# Replacements in a minibinder for a pyridoxamine 5'-phosphate oxidase family protein

The target is a pyridoxamine 5'-phosphate oxidase family protein from Ilumatobacter sp.

Target sequence: MTTDPSRPLPELMKGGTTLMVATRSADGEVDSRPLTVADVSGSTIRILIDTTADWARQLTDGDWTHVTLCDTRSNDFASLTGTFTTTTDPAEIDELWNPFAGAYFDDGRESVGIAVMDIAPERGEYWDSPSGRIGSLISLVKAKLGDGEDSGEHGDVSV

Starting binder sequence: EAELYALMRRLLREAPPSQRKMVEEWTDWAKEKLAALAGASPERRQAFARRAMSLIAHYLLGQ

Computed backbone of the complex, before any changes:
């Protein structure tokens, strides 16, 4: 029986996980900030964001994003590259709404600028281990060797 | 879903006074959402229950 070395996204993160999310500013610089996952739906990371924040003023659907997970409690790390979309659809916001969102946004559900940022990872690497550092090193080496033959991408995260 | 109800009952029973308002907010939210999902598929109800437990663990239990 052959096992898949990739890990599905819901095994890496869930509602409440803090991620560093990077985007490109208008002048081409990469900036990142901590954001909290509201939900992971299949291969999509869903986050409630405030589009009045400086970093979020000019988000464009389909643009590049990069996500870093660094969880030293579980010794889980991930580096994911992909794209994002945003929506202000009230039904989507209502689906994800929770008491933290109510406390975070000053006017609750009626606040200006509430949006859902949907991140679609397209490729990435992860480092974890049932026994710690040995598993992470083996996964990194395997990912680099495997990627060189297929499409020039580095490592696998099952999305 | 049974695990979510068990968690909520424990939190309501055991919450220290300093957390009681927050525990009530989260449990009221979860009950309201579950009521809205009464006609939904078991898969949708279970997906919500997992999300709710994850968020509650994060915000109330520091996990």
């Amino acid at each position: 029986m052959t096992t898949d070395p990739s890990r599905p996204l819901p095994e890496l993160m869930k509602g409440g996980t803090t991620l560093m999310v990077a985007t490109r500013s208008a002048d081409g610089e990469v900036d990142s900030r901590p954001l909290t996952v509201a939900d992971v739906s299949g291969s999509t990371i869903r986050i409630l964001i405030d589009t009045t924040a400086d970093w979020a003023r000019q988000l464009t659907d389909g643009d590049w994003t990069h996500v870093t997970l660094c969880d030293t409690r579980s010794n889980d790390f991930a580096s994911l590259t992909g794209t994002f979309t945003t929506t202000t659809d009230p039904a989507e916001i209502d689906e994800l709404w929770n008491p933290f969102a109510g406390a975070y946004f000053d006017d609750g559900r009626e606040s200006v600028g509430i949006a859902v940022m949907d991140i679609a990872p397209e490729r990435g690497e992860y480092w974890d281990s049932p026994s710690g550092r040995i598993g992470s090193l083996i996964s990194l080496v395997k990912a680099k060797l495997g990627d060189g033959e297929d499409s020039g991408e580095h490592g696998d995260v099952s999305v | 879903e049974a695990e979510l109800y068990a968690l909520m009952r424990r939190l309501l029973r055991e919450a220290p006074p300093s957390q009681r308002k927050m525990v009530e907010e989260w449990t009221d939210w979860a009950k309201e959402k579950l009521a809205a999902l009464a006609g939904a598929s078991p898969e949708r109800r279970q997906a919500f229950a997992r999300r709710a437990m994850s968020l509650i663990a994060h915000y109330l239990l520091g996990q």

Every structure here is predicted, and every judgment of binding is computed from those models rather than measured.

## S54D

In helix 3 of the binder, S54 rests against target K14 and hydrogen bonds to the backbone of target G15. Would dropping S54D from the panel mean missing a better predicted binder?

Yes, it is predicted to bind better. D54 keeps the K14 contact and loses the hydrogen bond. A negative charge near the lysine may outweigh that loss, although no salt bridge is modelled. This design becomes the parent sequence, on which further replacements are made.

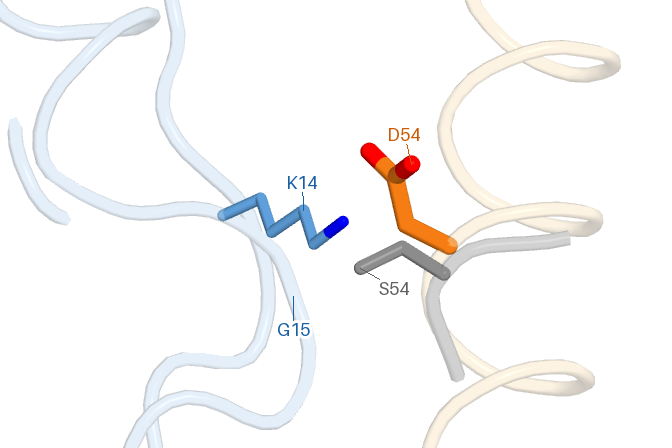
S54D beside target K14 and G15, with the old side chain gray, the new one orange and target residues blue. Only one of the repeated predictions is pictured each time, with dashes for its possible hydrogen bonds; a bond that most other predictions lack is treated as absent in the text.

## E25N, K33F, L55I and Y59I

Binder E25 grazes target P99, and K33 hydrogen bonds to the backbone of target D94. L55 lies against target G15 and N98, and Y59 against target F100. Is the design replacing all four expected to bind more strongly or more weakly than the parent sequence?

Far more weakly, by prediction, and it is discarded. No reliable bound arrangement emerges. Losing a hydrogen bond while reshaping two hydrophobic contacts could explain this, but no single replacement is isolated.

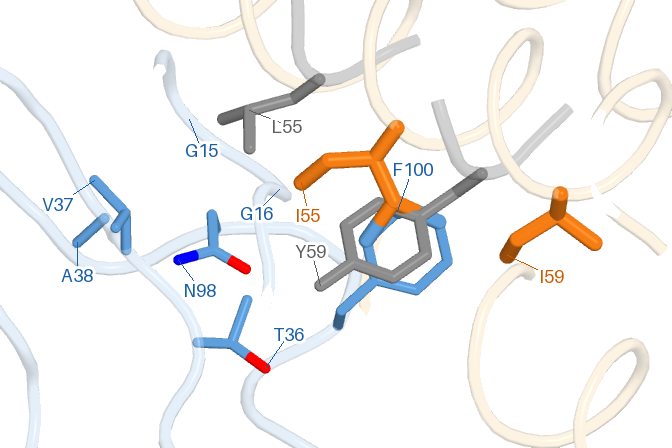
L55I and Y59I near target G15, G16, N98 and F100.

## W26F

W26, in binder helix 2, lies across target N98, P99 and F100. How does W26F rate as a change to predicted binding?

Harmful, most likely, so W26 stays. The smaller ring reaches P99 and F100 but misses N98. Binder M22 and L55 gain contact with F100, while binder R51 loses its salt bridge to target D39 and L55 leaves target G15. The broader tryptophan may seat this parent sequence better.

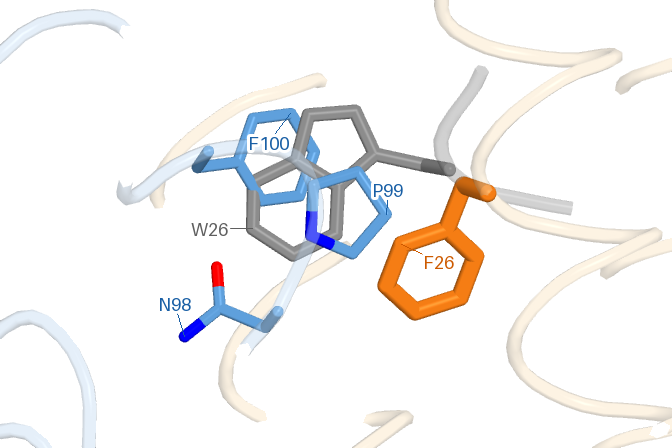
W26F beside target N98, P99 and F100.

## R51M

R51, in binder helix 3, forms a salt bridge with target D39 and a hydrogen bond to the backbone of target E95. Would skipping R51M overlook a design with better predicted binding?

Yes, modelled binding improves, and R51M joins the parent sequence. Methionine nestles against target D39 and L96, and binder Y59 gains contact with target G16. A flexible nonpolar chain seems to suit this spot, perhaps because it reaches the leucine without the cost of partly burying a charge.

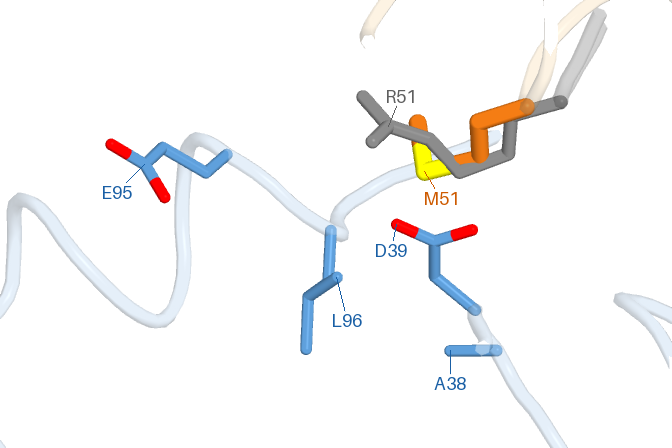
R51M among target A38, D39, E95 and L96.

## E25Q, W26Y, K33Q and L55V

Binder E25 and W26 both meet target P99, with W26 also covering target N98 and F100. K33 bonds to the target's D94 backbone, and L55 touches target G15 and N98. Which better describes this design, a stronger predicted binder or a weaker one?

A much weaker predicted binder, and the parent sequence stands. The model cannot place it with confidence. The shorter valine may leave a gap, though the other replacements could also contribute.

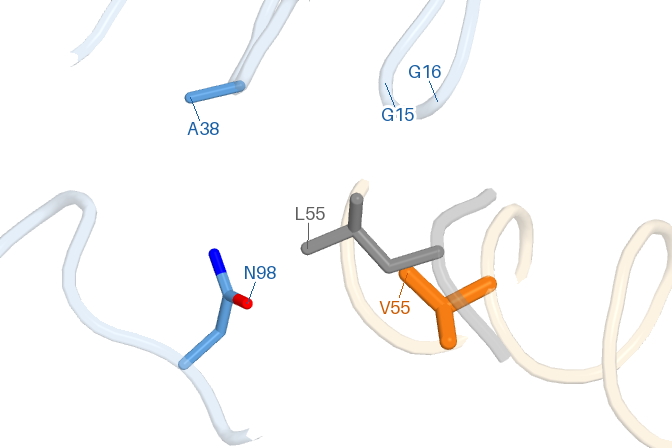
L55V laid onto the earlier design's pose, near target G15, G16, A38 and N98.

## Y59I

The ring of Y59, late in binder helix 3, sits against target G16 and F100. What is the expected effect of Y59I on binding?

Most likely very harmful, so Y59 is retained. The design has no dependable docked position. A branched isoleucine probably cannot reproduce the reach and flat face that tyrosine offers to a glycine and another aromatic ring.

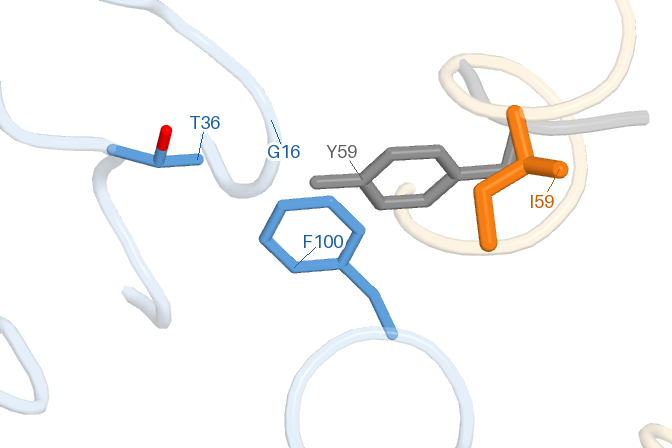
Y59I laid onto the earlier design's pose, near target G16, T36 and F100.

## L55V

From binder helix 3, L55 touches two target loops, at G15 and N98. Would leaving out L55V forfeit a gain in predicted binding?

No, leave it out; predicted binding falls sharply. No convincing complex forms in the model. Valine is also hydrophobic, but it is shorter and less suited to a helix, so leucine's length and shape probably matter.

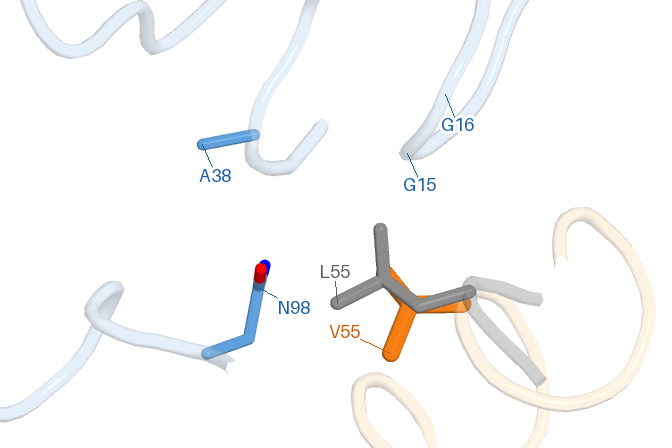
L55V with target G15, G16, A38 and N98.

## W26L

This replacement removes the aromatic ring that binder W26 lays over target N98, P99 and F100. Is W26L modelled as a stronger or a weaker binder than the parent sequence?

It is modelled as far weaker and is set aside. Leucine touches P99 and F100 but not N98, and new contacts elsewhere, including a bond from the binder's Q63 backbone to target K14, do not compensate. Since phenylalanine costs less, aromatic surface appears valuable here.

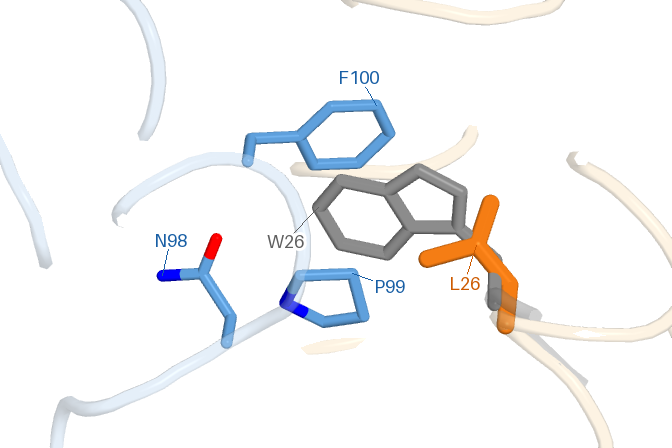
W26L next to target N98, P99 and F100.

## K33R, R50D and M51R

Binder K33 bonds to the target's D94 backbone. In this parent sequence, R50 makes a salt bridge with target D39 and bonds to the backbone of target V40, while M51 touches target D39 and L96. How do these replacements rate for predicted binding?

Very harmful, most likely, and none is kept. R33 only brushes target E95, and D50 has no lasting contact, although R51 recovers its earlier bonds. Reversing the charge near D39 is a plausible cause, but it is not tested alone.

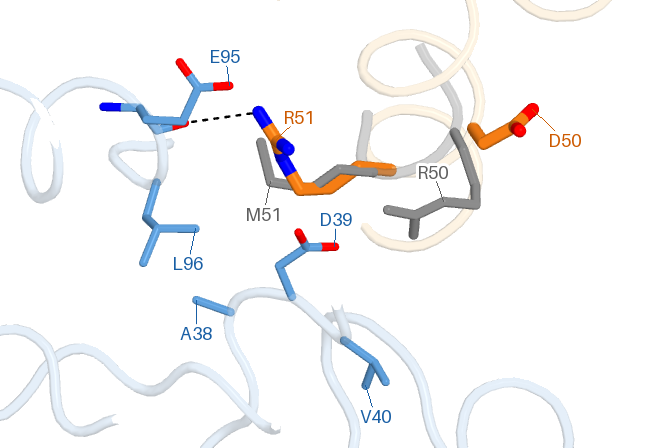
M51R and R50D near target D39, V40, E95 and L96.

## K21R, P42E and I56G

Binder K21 is in helix 2, P42 and I56 are in helix 3, and none holds a consistent contact with the target. Would discarding this design mean losing a better predicted binder?

Yes, it is expected to bind better and becomes the parent sequence. R21 and E42 remain unengaged, and G56 just skims target F100. Binder M22 and L55 now meet F100, and Y59 hydrogen bonds to target Y104. Meanwhile binder E25 eases off target P99, and W26 leaves target N98 and P99. Removing bulk at position 56 might let the helices settle around F100, though the credit belongs to the set.

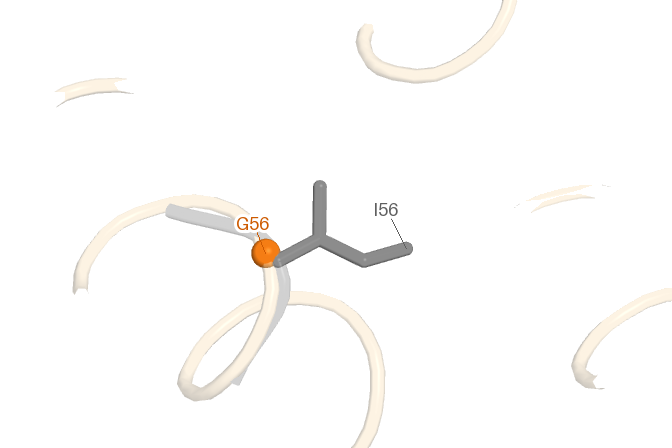
I56G, with no target residue close enough to draw.

## A57R

A57 sits in binder helix 3 without any persistent target contact. Does A57R make a stronger predicted binder or a weaker one?

Neither; computed binding is about the same, and the parent sequence keeps A57. Arginine finds no stable partner on the target either, which probably explains why its size and charge matter little.

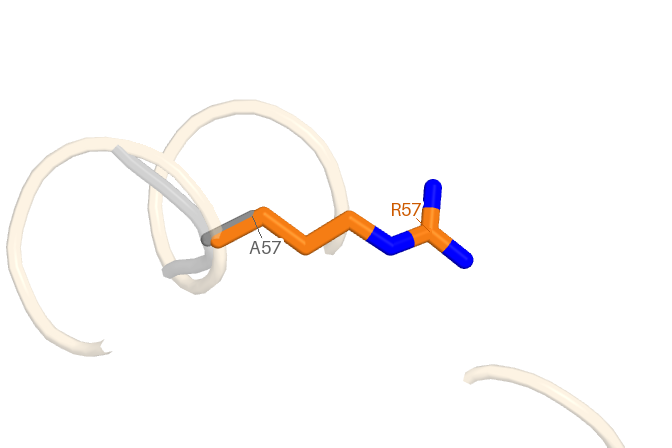
A57R, with no target residue near enough to show.

## E25A

E25, in binder helix 2, makes only glancing contact with target P99. How should E25A be rated for its effect on predicted binding?

Neutral, most likely, and the parent sequence is unchanged. Alanine grazes P99 just as lightly, suggesting that the glutamate's charge contributes little here.

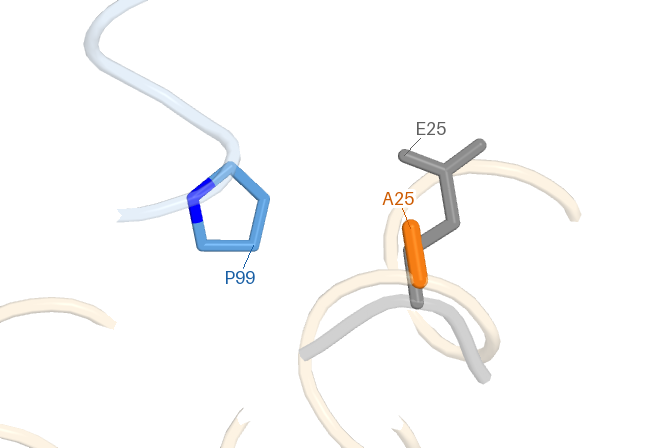
E25A beside target P99.

## E25A, W26F, A49V and A57R

Binder E25 skims target P99, and W26 now rests only on target F100. A49 and A57, in binder helix 3, have no regular target partners. Would omitting this combination mean missing better predicted binding?

Yes, it is predicted to bind better, and all four replacements enter the parent sequence. The contacts are essentially unchanged and do not explain the gain. Phenylalanine may be tolerated now because position 26 no longer has a contact with target N98 to lose. E25A and A57R are each neutral alone, but that does not establish which replacement helps in combination.

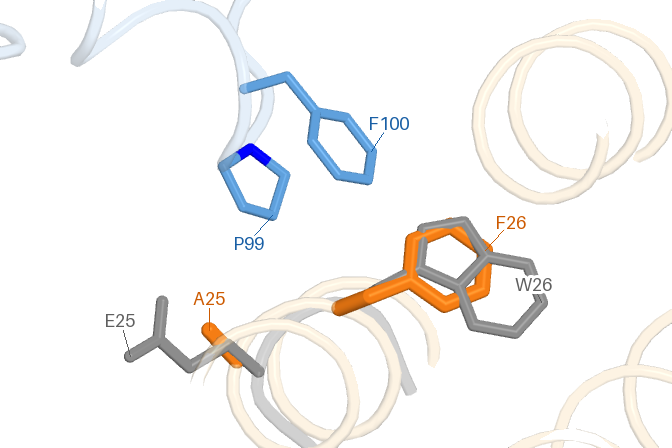
W26F and E25A beside target P99 and F100.

## R50Y, M51Y and Y59W

Along binder helix 3, R50 bonds with target D39 and V40, M51 leans on D39, and Y59 meets target G16 and F100. With these aromatic replacements, is predicted binding stronger or weaker?

Predicted binding is far weaker, and the design is dropped. Its position on the target is uncertain. The larger rings may crowd the interface, and tyrosine cannot supply arginine's salt bridge, but these effects cannot be separated.

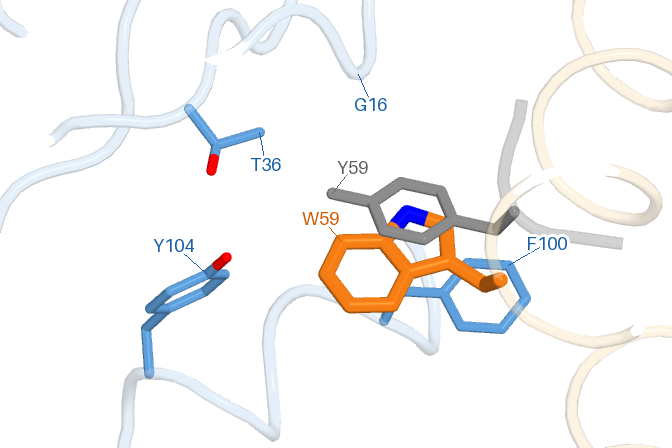
Y59W near target G16, T36, F100 and Y104.

## F26W, A36E, V49A and D54S

Three of these replacements restore starting residues, while A36E adds a charge to helix 2. Binder F26 touches target F100 and D54 touches target K14; binder A36 and V49 lack sustained contacts. How does the set rate for predicted binding?

Harmful, most likely, so the parent sequence stays. W26 still meets F100, and S54 regains its bond to the target's G15 backbone. However, binder R50 loses its bonds to target D39 and V40, and Y59 leaves target G16. These indirect losses may account for the decline.

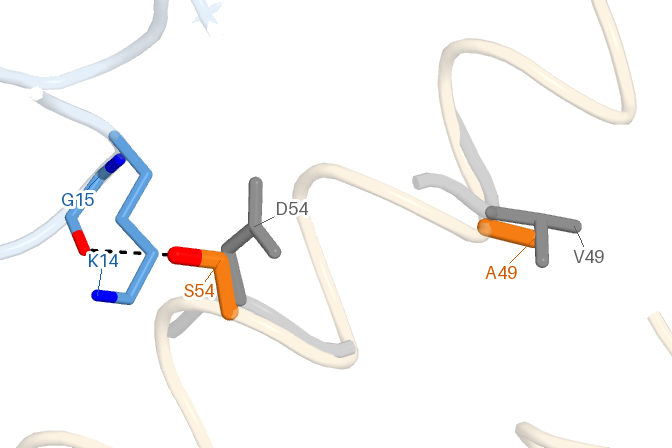
D54S and V49A, shown with target K14 and G15.

## R10E, K33R, M51R and Y59H

R10, in binder helix 1, has no stable target contact. K33 bonds to the target's D94 backbone, M51 touches target D39, and Y59 spans target G16 and F100. Would passing over this design sacrifice a better predicted binder?

No, pass it over; expected binding declines steeply. R33 gains a salt bridge with target E95, R51 bonds to that residue's backbone, and the binder's G62 backbone bonds to target R73. Yet H59 misses G16, and binder R50 loses its bond to target V40. Added polar contacts apparently cannot make up for the altered fit.

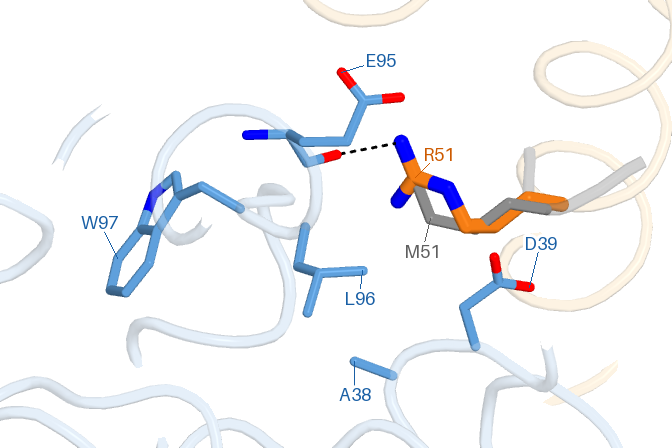
M51R near target A38, D39, E95, L96 and W97.

## D54E, H58F and Y59M

Toward the end of binder helix 3, D54 meets target K14, H58 rests on target G16 and bonds to its backbone, and Y59 touches target G16 and F100. Is this design expected to be a stronger binder or a weaker one?

A far weaker one in the prediction, so it is not carried forward. No trustworthy arrangement is found. Phenylalanine cannot make histidine's hydrogen bond and methionine lacks tyrosine's ring, so either could contribute, as could the longer glutamate.

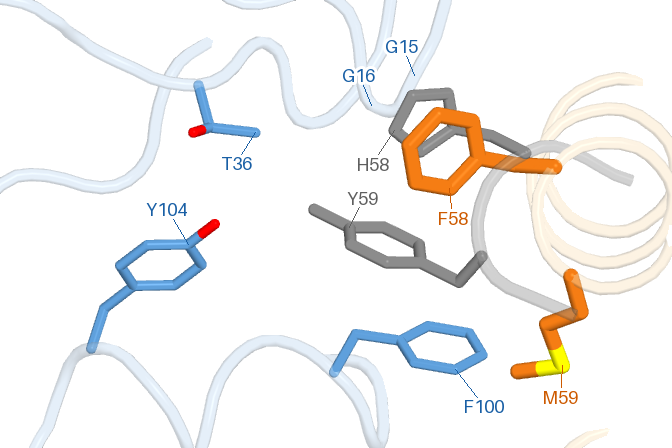
Y59M and H58F laid onto the earlier design's pose, near target G15, G16, F100 and Y104.

## K33I, H58K, Y59H and L60I

Binder K33 and H58 bond to the target backbone at D94 and G16, respectively. Binder Y59 and L60 both touch target F100, with Y59 also reaching G16. How do these replacements rate as a change to modelled binding?

Most likely very harmful, and the parent sequence is retained. The model settles on no clear binding position. Disturbing the backbone bonds together with the packing around F100 may be responsible, though each replacement's share is unknown.

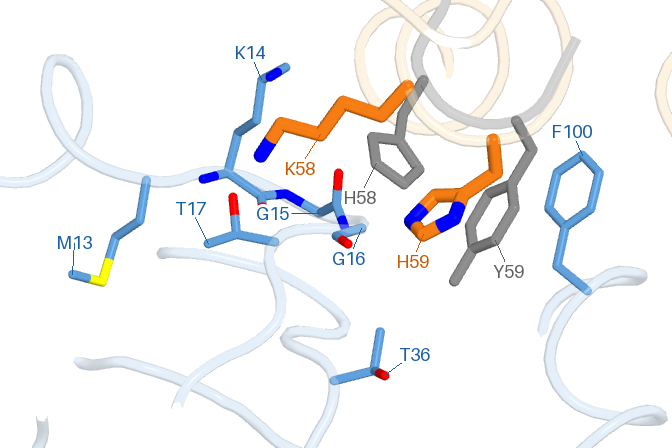
Y59H and H58K laid onto the earlier design's pose, near target K14, G15, G16 and F100.

## What the target favors

The best design overall carries K21R, E25A, W26F, P42E, A49V, R51M, S54D, I56G and A57R. It is predicted to bind far better than the starting binder, with a confidently modelled interface.

Final binder sequence: EAELYALMRRLLREAPPSQRRMVEAFTDWAKEKLAALAGASEERRQAFVRMAMDLGRHYLLGQ

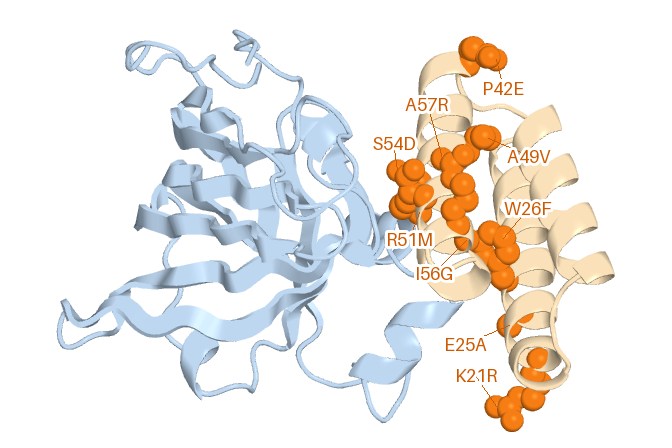
The whole final complex, with the target pale blue, the binder pale orange and side chains that differ from the start as orange spheres.

The predictions favor a hydrophobic cluster around target F100, built from binder M22, F26, L55, Y59 and L60, with W29 alongside on target N98 and P99 and bonded to the target's W97 backbone. Leucine at 55 and tyrosine at 59 have the clearest support. Position 26 prefers an aromatic ring, with the choice apparently depending on the surrounding sequence.

Around that cluster, the models favor methionine over arginine at 51, and aspartate over serine at 54, beside target K14. The best design also keeps salt bridges from binder R44 to target E95 and from R50 to target D39, plus bonds from binder K33 and H58 to the target backbone, although none of these residues is tested alone.

The predictions argue against shortening L55, removing the ring at 26 or 59, or replacing several polar anchors and packing residues together. Binder positions 25 and 57 appear more forgiving, and extra hydrogen bonds or salt bridges do not by themselves ensure better predicted binding.